A single glutamate is the only acidic residue in a site otherwise made up of small and nonpolar side chains, a threonine, a serine and two lysines. The site spans helices and adjoining loops of an HdeA/HdeB family chaperone from Rhodoblastus, and the binder is a 122-residue nanobody.

Target sequence: MKKTAICLALGLALAPTVSSAQLMIDTTKITCGEFVAMSPADADMVASWFSGWFNQKLGYTLVDLEAFHRNTANIAKYCAANPKDQLFGVVQAAVNQAVKKQ

Starting nanobody: QVQLVESGGGLVQAGGSLRLSCAASGSLSGLLLMGWYRQAPGKQRELVAVISSAGRTFYADSVEGRSTISSDNAKNTVYLQLSSLKPEDTAVYYCNAFILRVGPTREFYDYWGQGTQVTVSS

Here is the predicted structure of the unmutated complex.
């Protein structure tokens, strides 16, 4: 029986047979390919984590939710074209450019 | 260990449409993205469209609004529908699969088909 490549990428490893290794994510090692292959819920969680991480470093406590969603979509589009890139570095570069414009 | 076979290319008049198909076989565990790239004479290969294993789709600006990528999971096949074709769409179109294999280390693999020629006459 042939299940598609999409079935082989199912996150069932997060469901009934999840090991402790699958519950831990090193955010510095998430690649762009993995980010765009996440479910929408998981992608939003990862994006929210990075938003909090960089906002804390910048001393910001207010989040513009429209900008957050727009920036997340732009990063995802970049990531689809650059699947080998490390997501942390992509977000860092975007933050650096945003700070530089201020 | 992954084989990608493209089909559906050919000669078409400007304003016409084509549907490209890419059938994948072999060891597809860890597949993250499938998609289409193209290379016109004298240019670098460029992204056209990709679909992720979660079903998210992404398009290059040059084909947005004129293309649709989709998948048929039962056949391990990805399709690219191109419409309103222009002479500048003339290129060899390559199917790509991007796979993550997790073992002692995380290993990423790109697999490419041999390409299918699309020629758009004016």

All structures and changes in binding described here are predictions, not measurements. Residues are numbered sequentially along each chain, not by an antibody scheme. Every mutation is in the nanobody, and each variant is built on and compared with the incumbent, the best design up to that point.

Variant p.Leu33Asp/p.Thr105Pro alters a CDR1 leucine that rests against target Val36 and Pro83, and a CDR3 threonine with no steady contact. The predicted effect is strongly negative, and no reliable complex emerges. A carboxylate probably suits this nonpolar patch poorly, although the proline could also distort CDR3.

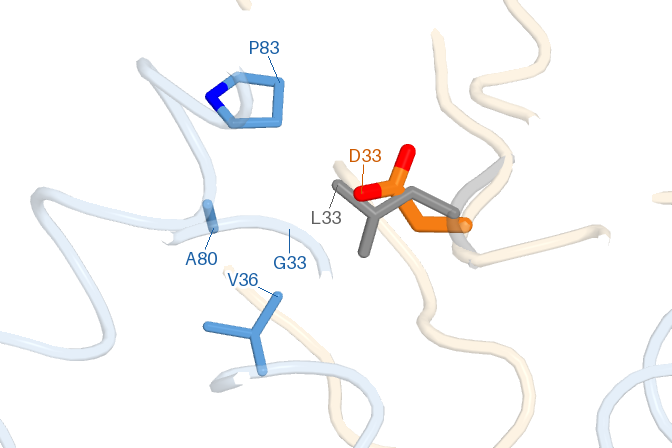
The p.Leu33Asp mutation, overlaid on the incumbent's pose near target Val36 and Pro83, with the old side chain gray, the new one orange and target residues blue. Dashes in these pictures mark polar contacts in a single prediction; the description keeps to bonds found in a majority of the models.

In p.Ser53Thr/p.Phe108Asp, the CDR2 serine being replaced grazes target Ala37, and the CDR3 phenylalanine lies against target Thr31. The pair is predicted to weaken binding greatly, leaving the docking uncertain. The short aspartate may give up the ring's packing without reaching a polar partner, but the threonine may contribute too.

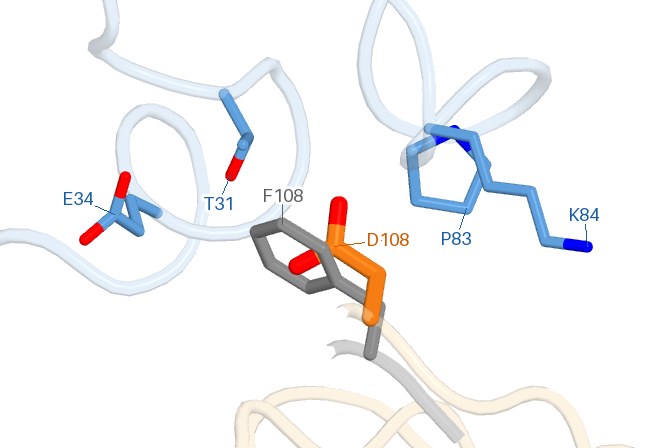
The p.Phe108Asp mutation with target Thr31, Glu34, Pro83 and Lys84.

Variant p.Ser52Phe/p.Arg106Met removes a CDR2 hydrogen bond to the backbone of target Val36 and a CDR3 salt bridge to target Glu34. It is predicted to be highly deleterious and cannot be placed with confidence. Methionine cannot pair with the glutamate, and phenylalanine is probably too large so close to the helix.

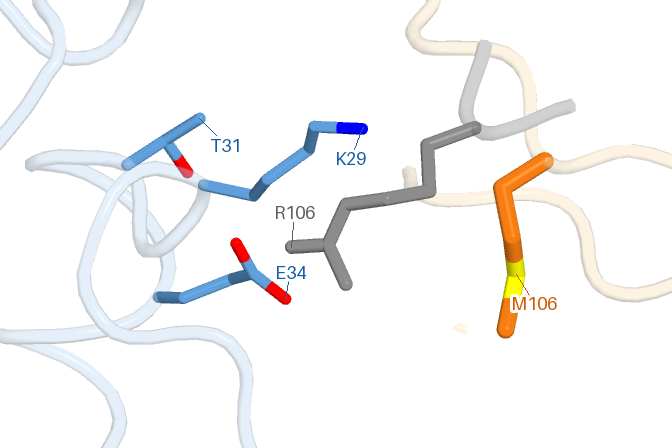
The p.Arg106Met mutation, overlaid on the incumbent's pose, with target Lys29, Thr31 and Glu34.

With p.Leu32Thr/p.Ser53Asp, the changes fall on a CDR1 leucine covering target Gly33, Glu34 and Ala37, and on the serine beside that alanine. Predicted binding falls sharply, with no dependable pose. Threonine may cover too little of the helix, and the aspartate adds a charge with no evident partner.

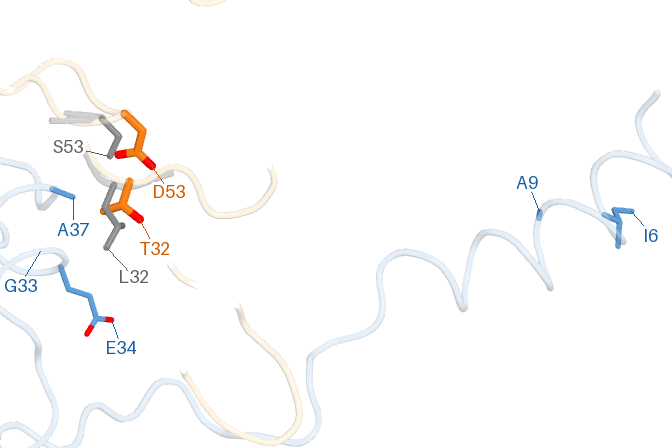
The p.Leu32Thr/p.Ser53Asp mutations near target Gly33, Glu34 and Ala37.

Variant p.Leu33Met/p.Asp110Thr replaces the leucine on target Val36 and Pro83, along with a CDR3 aspartate salt-bridged to target Lys84. It is predicted to be beneficial and becomes the incumbent. Met33 keeps both contacts and adds target Gly33, binder Ser52 now packs against target Val36, and Thr110 only brushes the lysine. A flexible nonpolar chain may fit this patch better, and the salt bridge appears dispensable here.

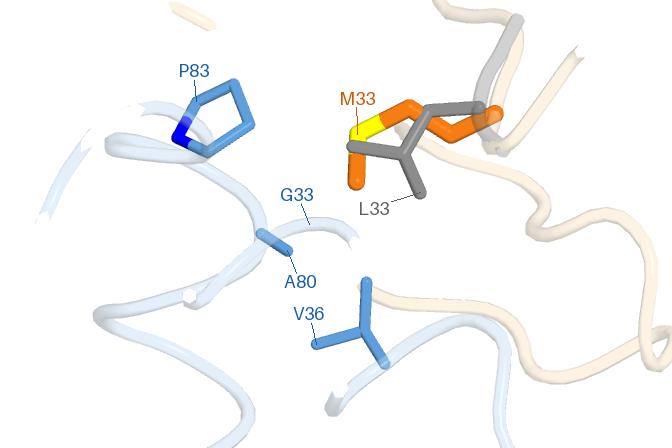
The p.Leu33Met mutation with target Gly33, Val36, Ala80 and Pro83.

Two CDR3 rings change in p.Phe98Leu/p.Phe108Glu: the first lies on target Pro83 and Lys84, the second on target Thr31. The predicted effect is positive, and both mutations are carried forward. Leu98 retains only the proline, and binder Ala54 loses contact with target Ala37. Glu108 packs against and hydrogen-bonds to target Thr31 and makes a backbone hydrogen bond to target Lys84. These bonds may outweigh its closeness to the like-charged target Glu34, and its extra reach may explain the contrast with aspartate.

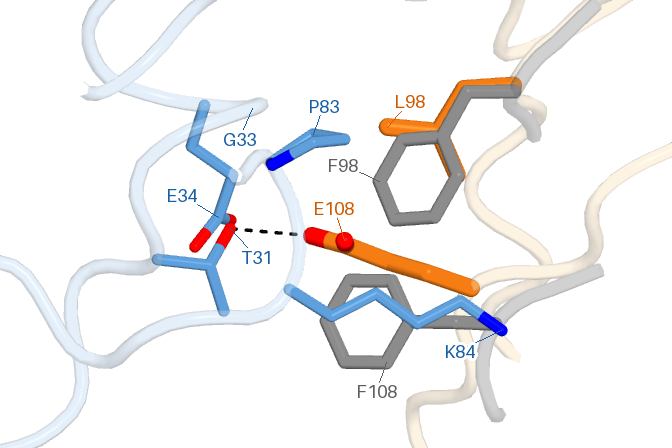
The p.Phe98Leu/p.Phe108Glu mutations with target Thr31, Glu34, Pro83 and Lys84.

Variant p.Phe58Tyr/p.Leu98Asp alters the CDR2 ring that spans target Val36, Ala76, Lys77 and Ala80, and the leucine on target Pro83. It is predicted to weaken binding substantially. Both new residues keep the same partners, but the nanobody shifts and its Glu108 loses the backbone bond to target Lys84. Placing a hydroxyl and a charge against largely nonpolar surfaces may be the cost.

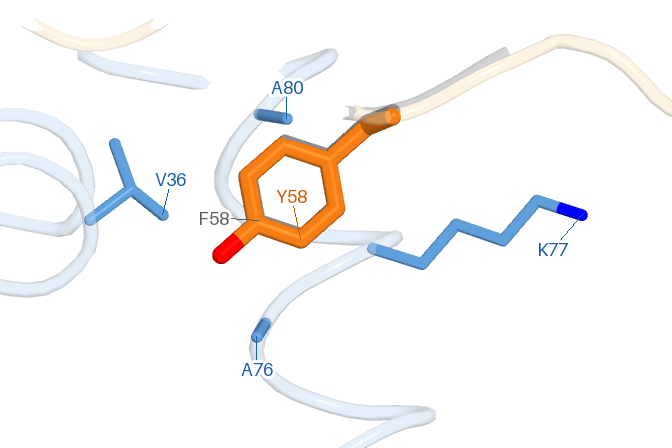
The p.Phe58Tyr mutation with target Val36, Ala76, Lys77 and Ala80.

In p.Leu32Ile/p.Leu98Phe, the leucine over target Gly33, Glu34 and Ala37 becomes its isomer, and the leucine on target Pro83 reverts. The predicted effect is large and negative. Phe98 regains target Lys84, but Ile32 misses target Glu34, binder Glu108 leaves target Thr31, and framework Leu47 leaves target Ala81. Earlier incumbents accommodate Phe98, so the likelier causes are the branching of isoleucine or a poor match between the ring and Glu108.

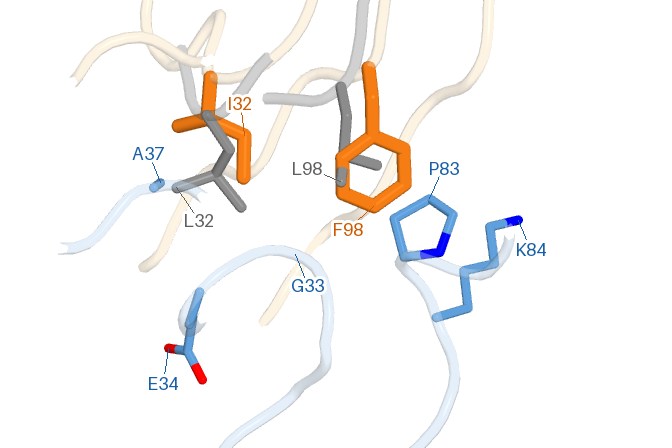
The p.Leu32Ile/p.Leu98Phe mutations with target Gly33, Glu34, Ala37, Pro83 and Lys84.

Variant p.Met33Phe/p.Val50Tyr enlarges the methionine, which in this incumbent touches target Ala80 and Pro83, and a CDR2 valine that also meets Ala80. The combination is predicted to be severely deleterious and yields no credible pose. Two rings probably overfill the space around the same alanine.

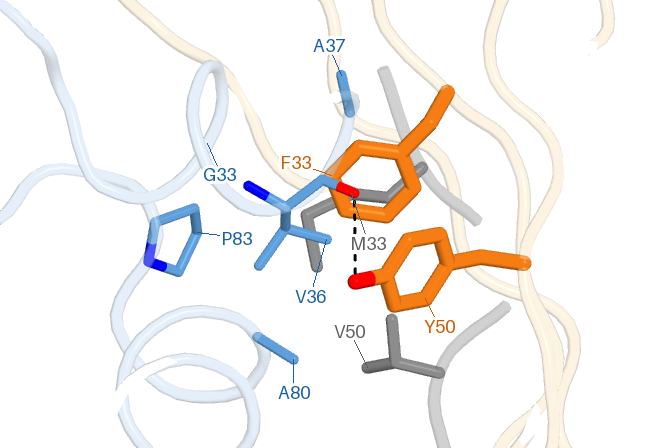
The p.Met33Phe/p.Val50Tyr mutations near target Val36, Ala80 and Pro83.

Variant p.Met33Leu/p.Arg56Gly changes the same methionine and a CDR2 arginine that lightly touches target Phe35, Val36, Met38, Ala43 and Ala76. A large loss of binding is predicted, and the placement is unreliable. Because the starting design docks with Leu33, suspicion falls mainly on the glycine, which removes a long side chain and may loosen the loop.

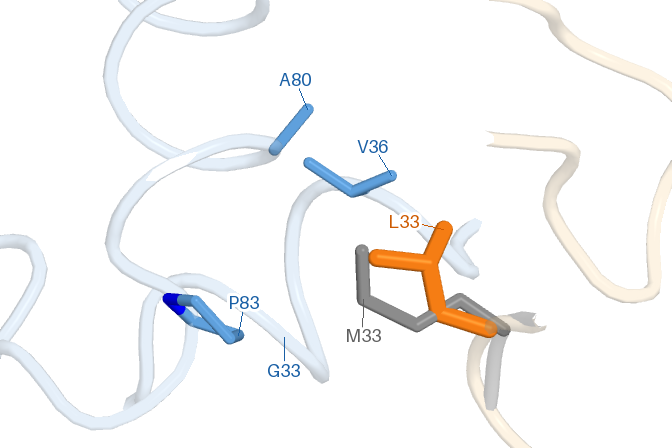
The p.Met33Leu mutation, overlaid on the incumbent's pose, with target Gly33, Val36, Ala80 and Pro83.

In p.Phe58Leu/p.Thr110Gly, the ring across target Val36, Ala76, Lys77 and Ala80 shrinks, as does the threonine at the edge of target Lys84. The predicted effect is strongly negative, with no well-defined complex. Leucine probably cannot bridge the two helices as the ring does, though glycine may also destabilize CDR3.

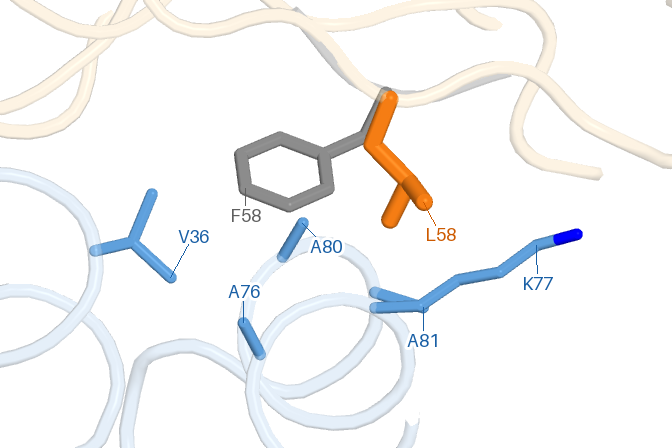
The p.Phe58Leu mutation, overlaid on the incumbent's pose, with target Val36, Ala76, Lys77 and Ala80.

Variant p.Ser52Val/p.Arg56Tyr replaces the serine bonded to the backbone of target Val36 and the arginine lying loosely near target Phe35 and Met38. It is predicted to be highly deleterious, and its docking is unresolved. Branched valine may crowd the helix, while tyrosine lacks the flexibility and charge of arginine.

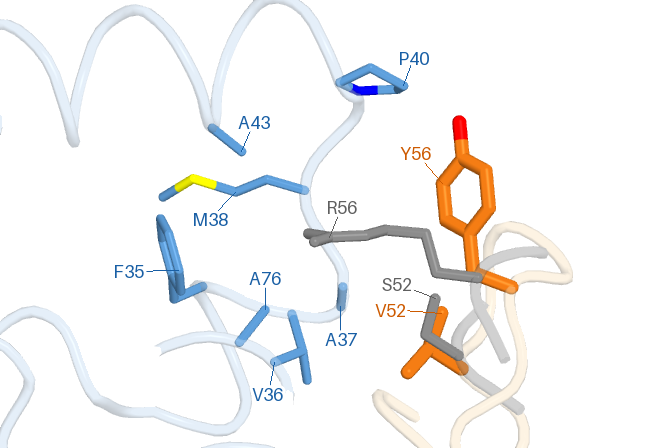
The p.Ser52Val/p.Arg56Tyr mutations near target Phe35, Val36, Ala37 and Met38.

Variant p.Ser52Gly/p.Tyr59Ile changes that serine again, with a CDR2 tyrosine that makes a backbone hydrogen bond to target Lys77. It is predicted to strengthen binding and takes over as incumbent. Ile59 keeps the backbone bond, and Gly52 only skims target Val36 and Ala37. Binder Ala54 now meets target Ser39, while binder Arg56 hydrogen-bonds to the backbone of target Met38 and lies against Pro40. Removing the serine side chain may let CDR2 settle closer, although the isoleucine's share is unknown.

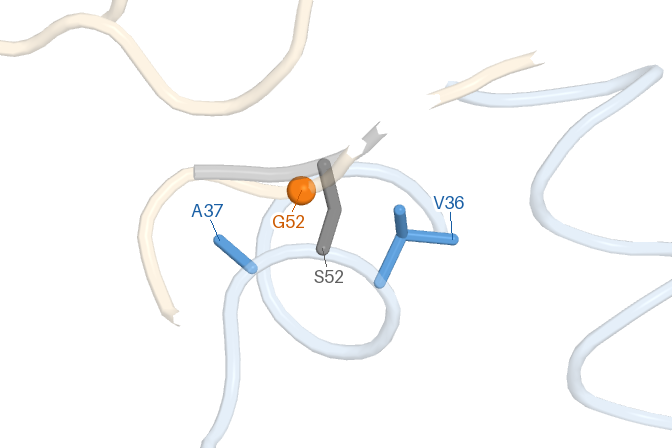
The p.Ser52Gly mutation with target Val36 and Ala37.

In p.Met33Gln/p.Arg106Phe, the methionine, here on target Val36 and Pro83, changes together with the arginine paired with target Glu34. Binding is predicted to weaken greatly, and no trustworthy pose results. Glutamine brings an amide to a nonpolar patch and phenylalanine abolishes the ion pair; either could be responsible.

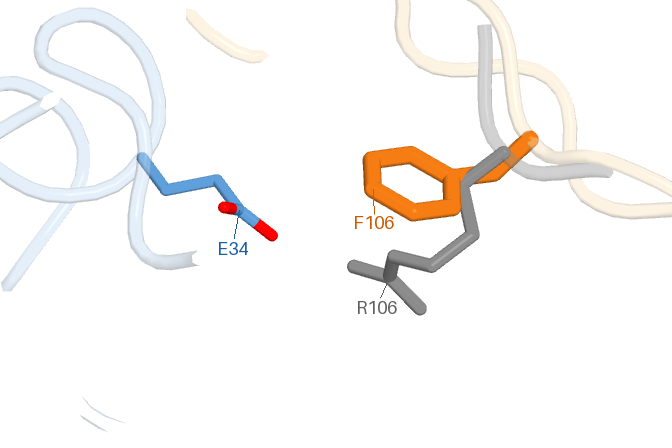
The p.Arg106Phe mutation, overlaid on the incumbent's pose, with target Glu34.

Variant p.Arg56Ser/p.Arg106His replaces two arginines: one bonds to the backbone of target Phe35 and Met38 and rests on Pro40, and the other pairs with target Glu34. The predicted effect is sharply negative, with the binding mode left in doubt. Serine is probably too short to reach that backbone, and histidine is shorter than arginine and mostly uncharged.

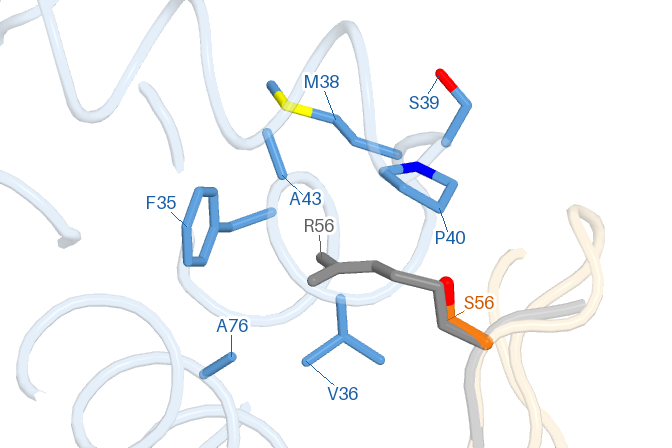
The p.Arg56Ser mutation, overlaid on the incumbent's pose, near target Phe35, Met38 and Pro40.

Variant p.Arg106Lys/p.Thr110Ile alters the partner of target Glu34 and the threonine that grazes target Lys84. It is predicted to be strongly deleterious and does not dock convincingly. Since lysine keeps the charge, arginine's reach and paired hydrogen bonds may matter, but an effect of the isoleucine cannot be excluded.

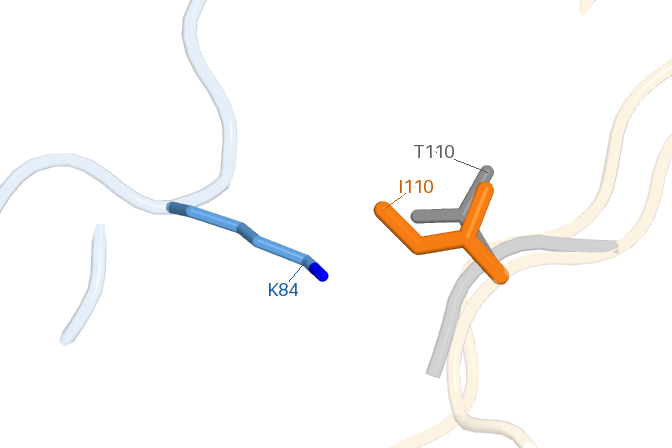
The p.Thr110Ile mutation, overlaid on the incumbent's pose, with target Lys84.

The best design overall is p.Leu33Met/p.Ser52Gly/p.Tyr59Ile/p.Phe98Leu/p.Phe108Glu/p.Asp110Thr. It is predicted to bind far more strongly than the starting nanobody, through a confidently modelled interface.

Final nanobody: QVQLVESGGGLVQAGGSLRLSCAASGSLSGLLMMGWYRQAPGKQRELVAVIGSAGRTFIADSVEGRSTISSDNAKNTVYLQLSSLKPEDTAVYYCNALILRVGPTREEYTYWGQGTQVTVSS

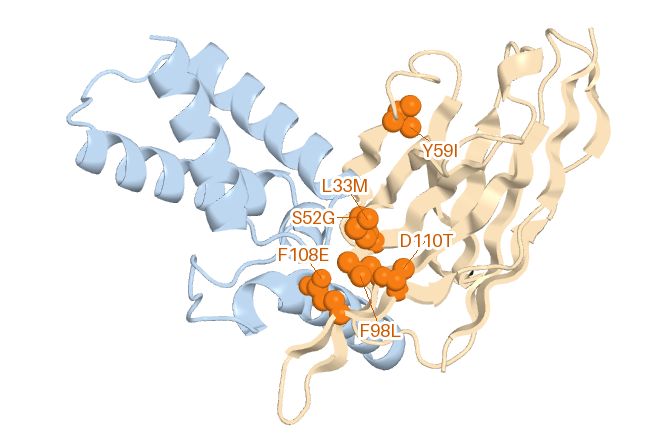
The final complex, with the target pale blue, the nanobody pale orange and side chains that differ from the start as orange spheres.

The predictions favor a closely fitted nonpolar center, though paired mutations make each individual assignment an inference. Binder Leu32 covers target Gly33, Glu34 and Ala37, flexible Met33 lies on target Val36 and Pro83, and Phe58 bridges the helices from target Val36 to Ala80. Binder Leu47, Val50 and Leu98 supply modest aliphatic contacts to target Ala81, Ala80 and Pro83, respectively, and a minimal residue at binder position 52 appears to leave room for CDR2.

At the rim, the predictions favor long polar side chains: binder Arg106 for target Glu34, Arg56 for the backbone of target Phe35 and Met38, and Glu108 for target Thr31 and Lys84. Target Lys77 takes a salt bridge from framework Asp61 and a backbone bond from Ile59, whereas a salt bridge to target Lys84 appears optional. They disfavor polar or charged replacements at binder positions 32, 33, 58 and 98, added bulk at 50 and 52, a ring at 33, and the loss of either arginine. Even conservative exchanges, such as isoleucine at 32 or lysine at 106, appear only in variants predicted to bind much more weakly.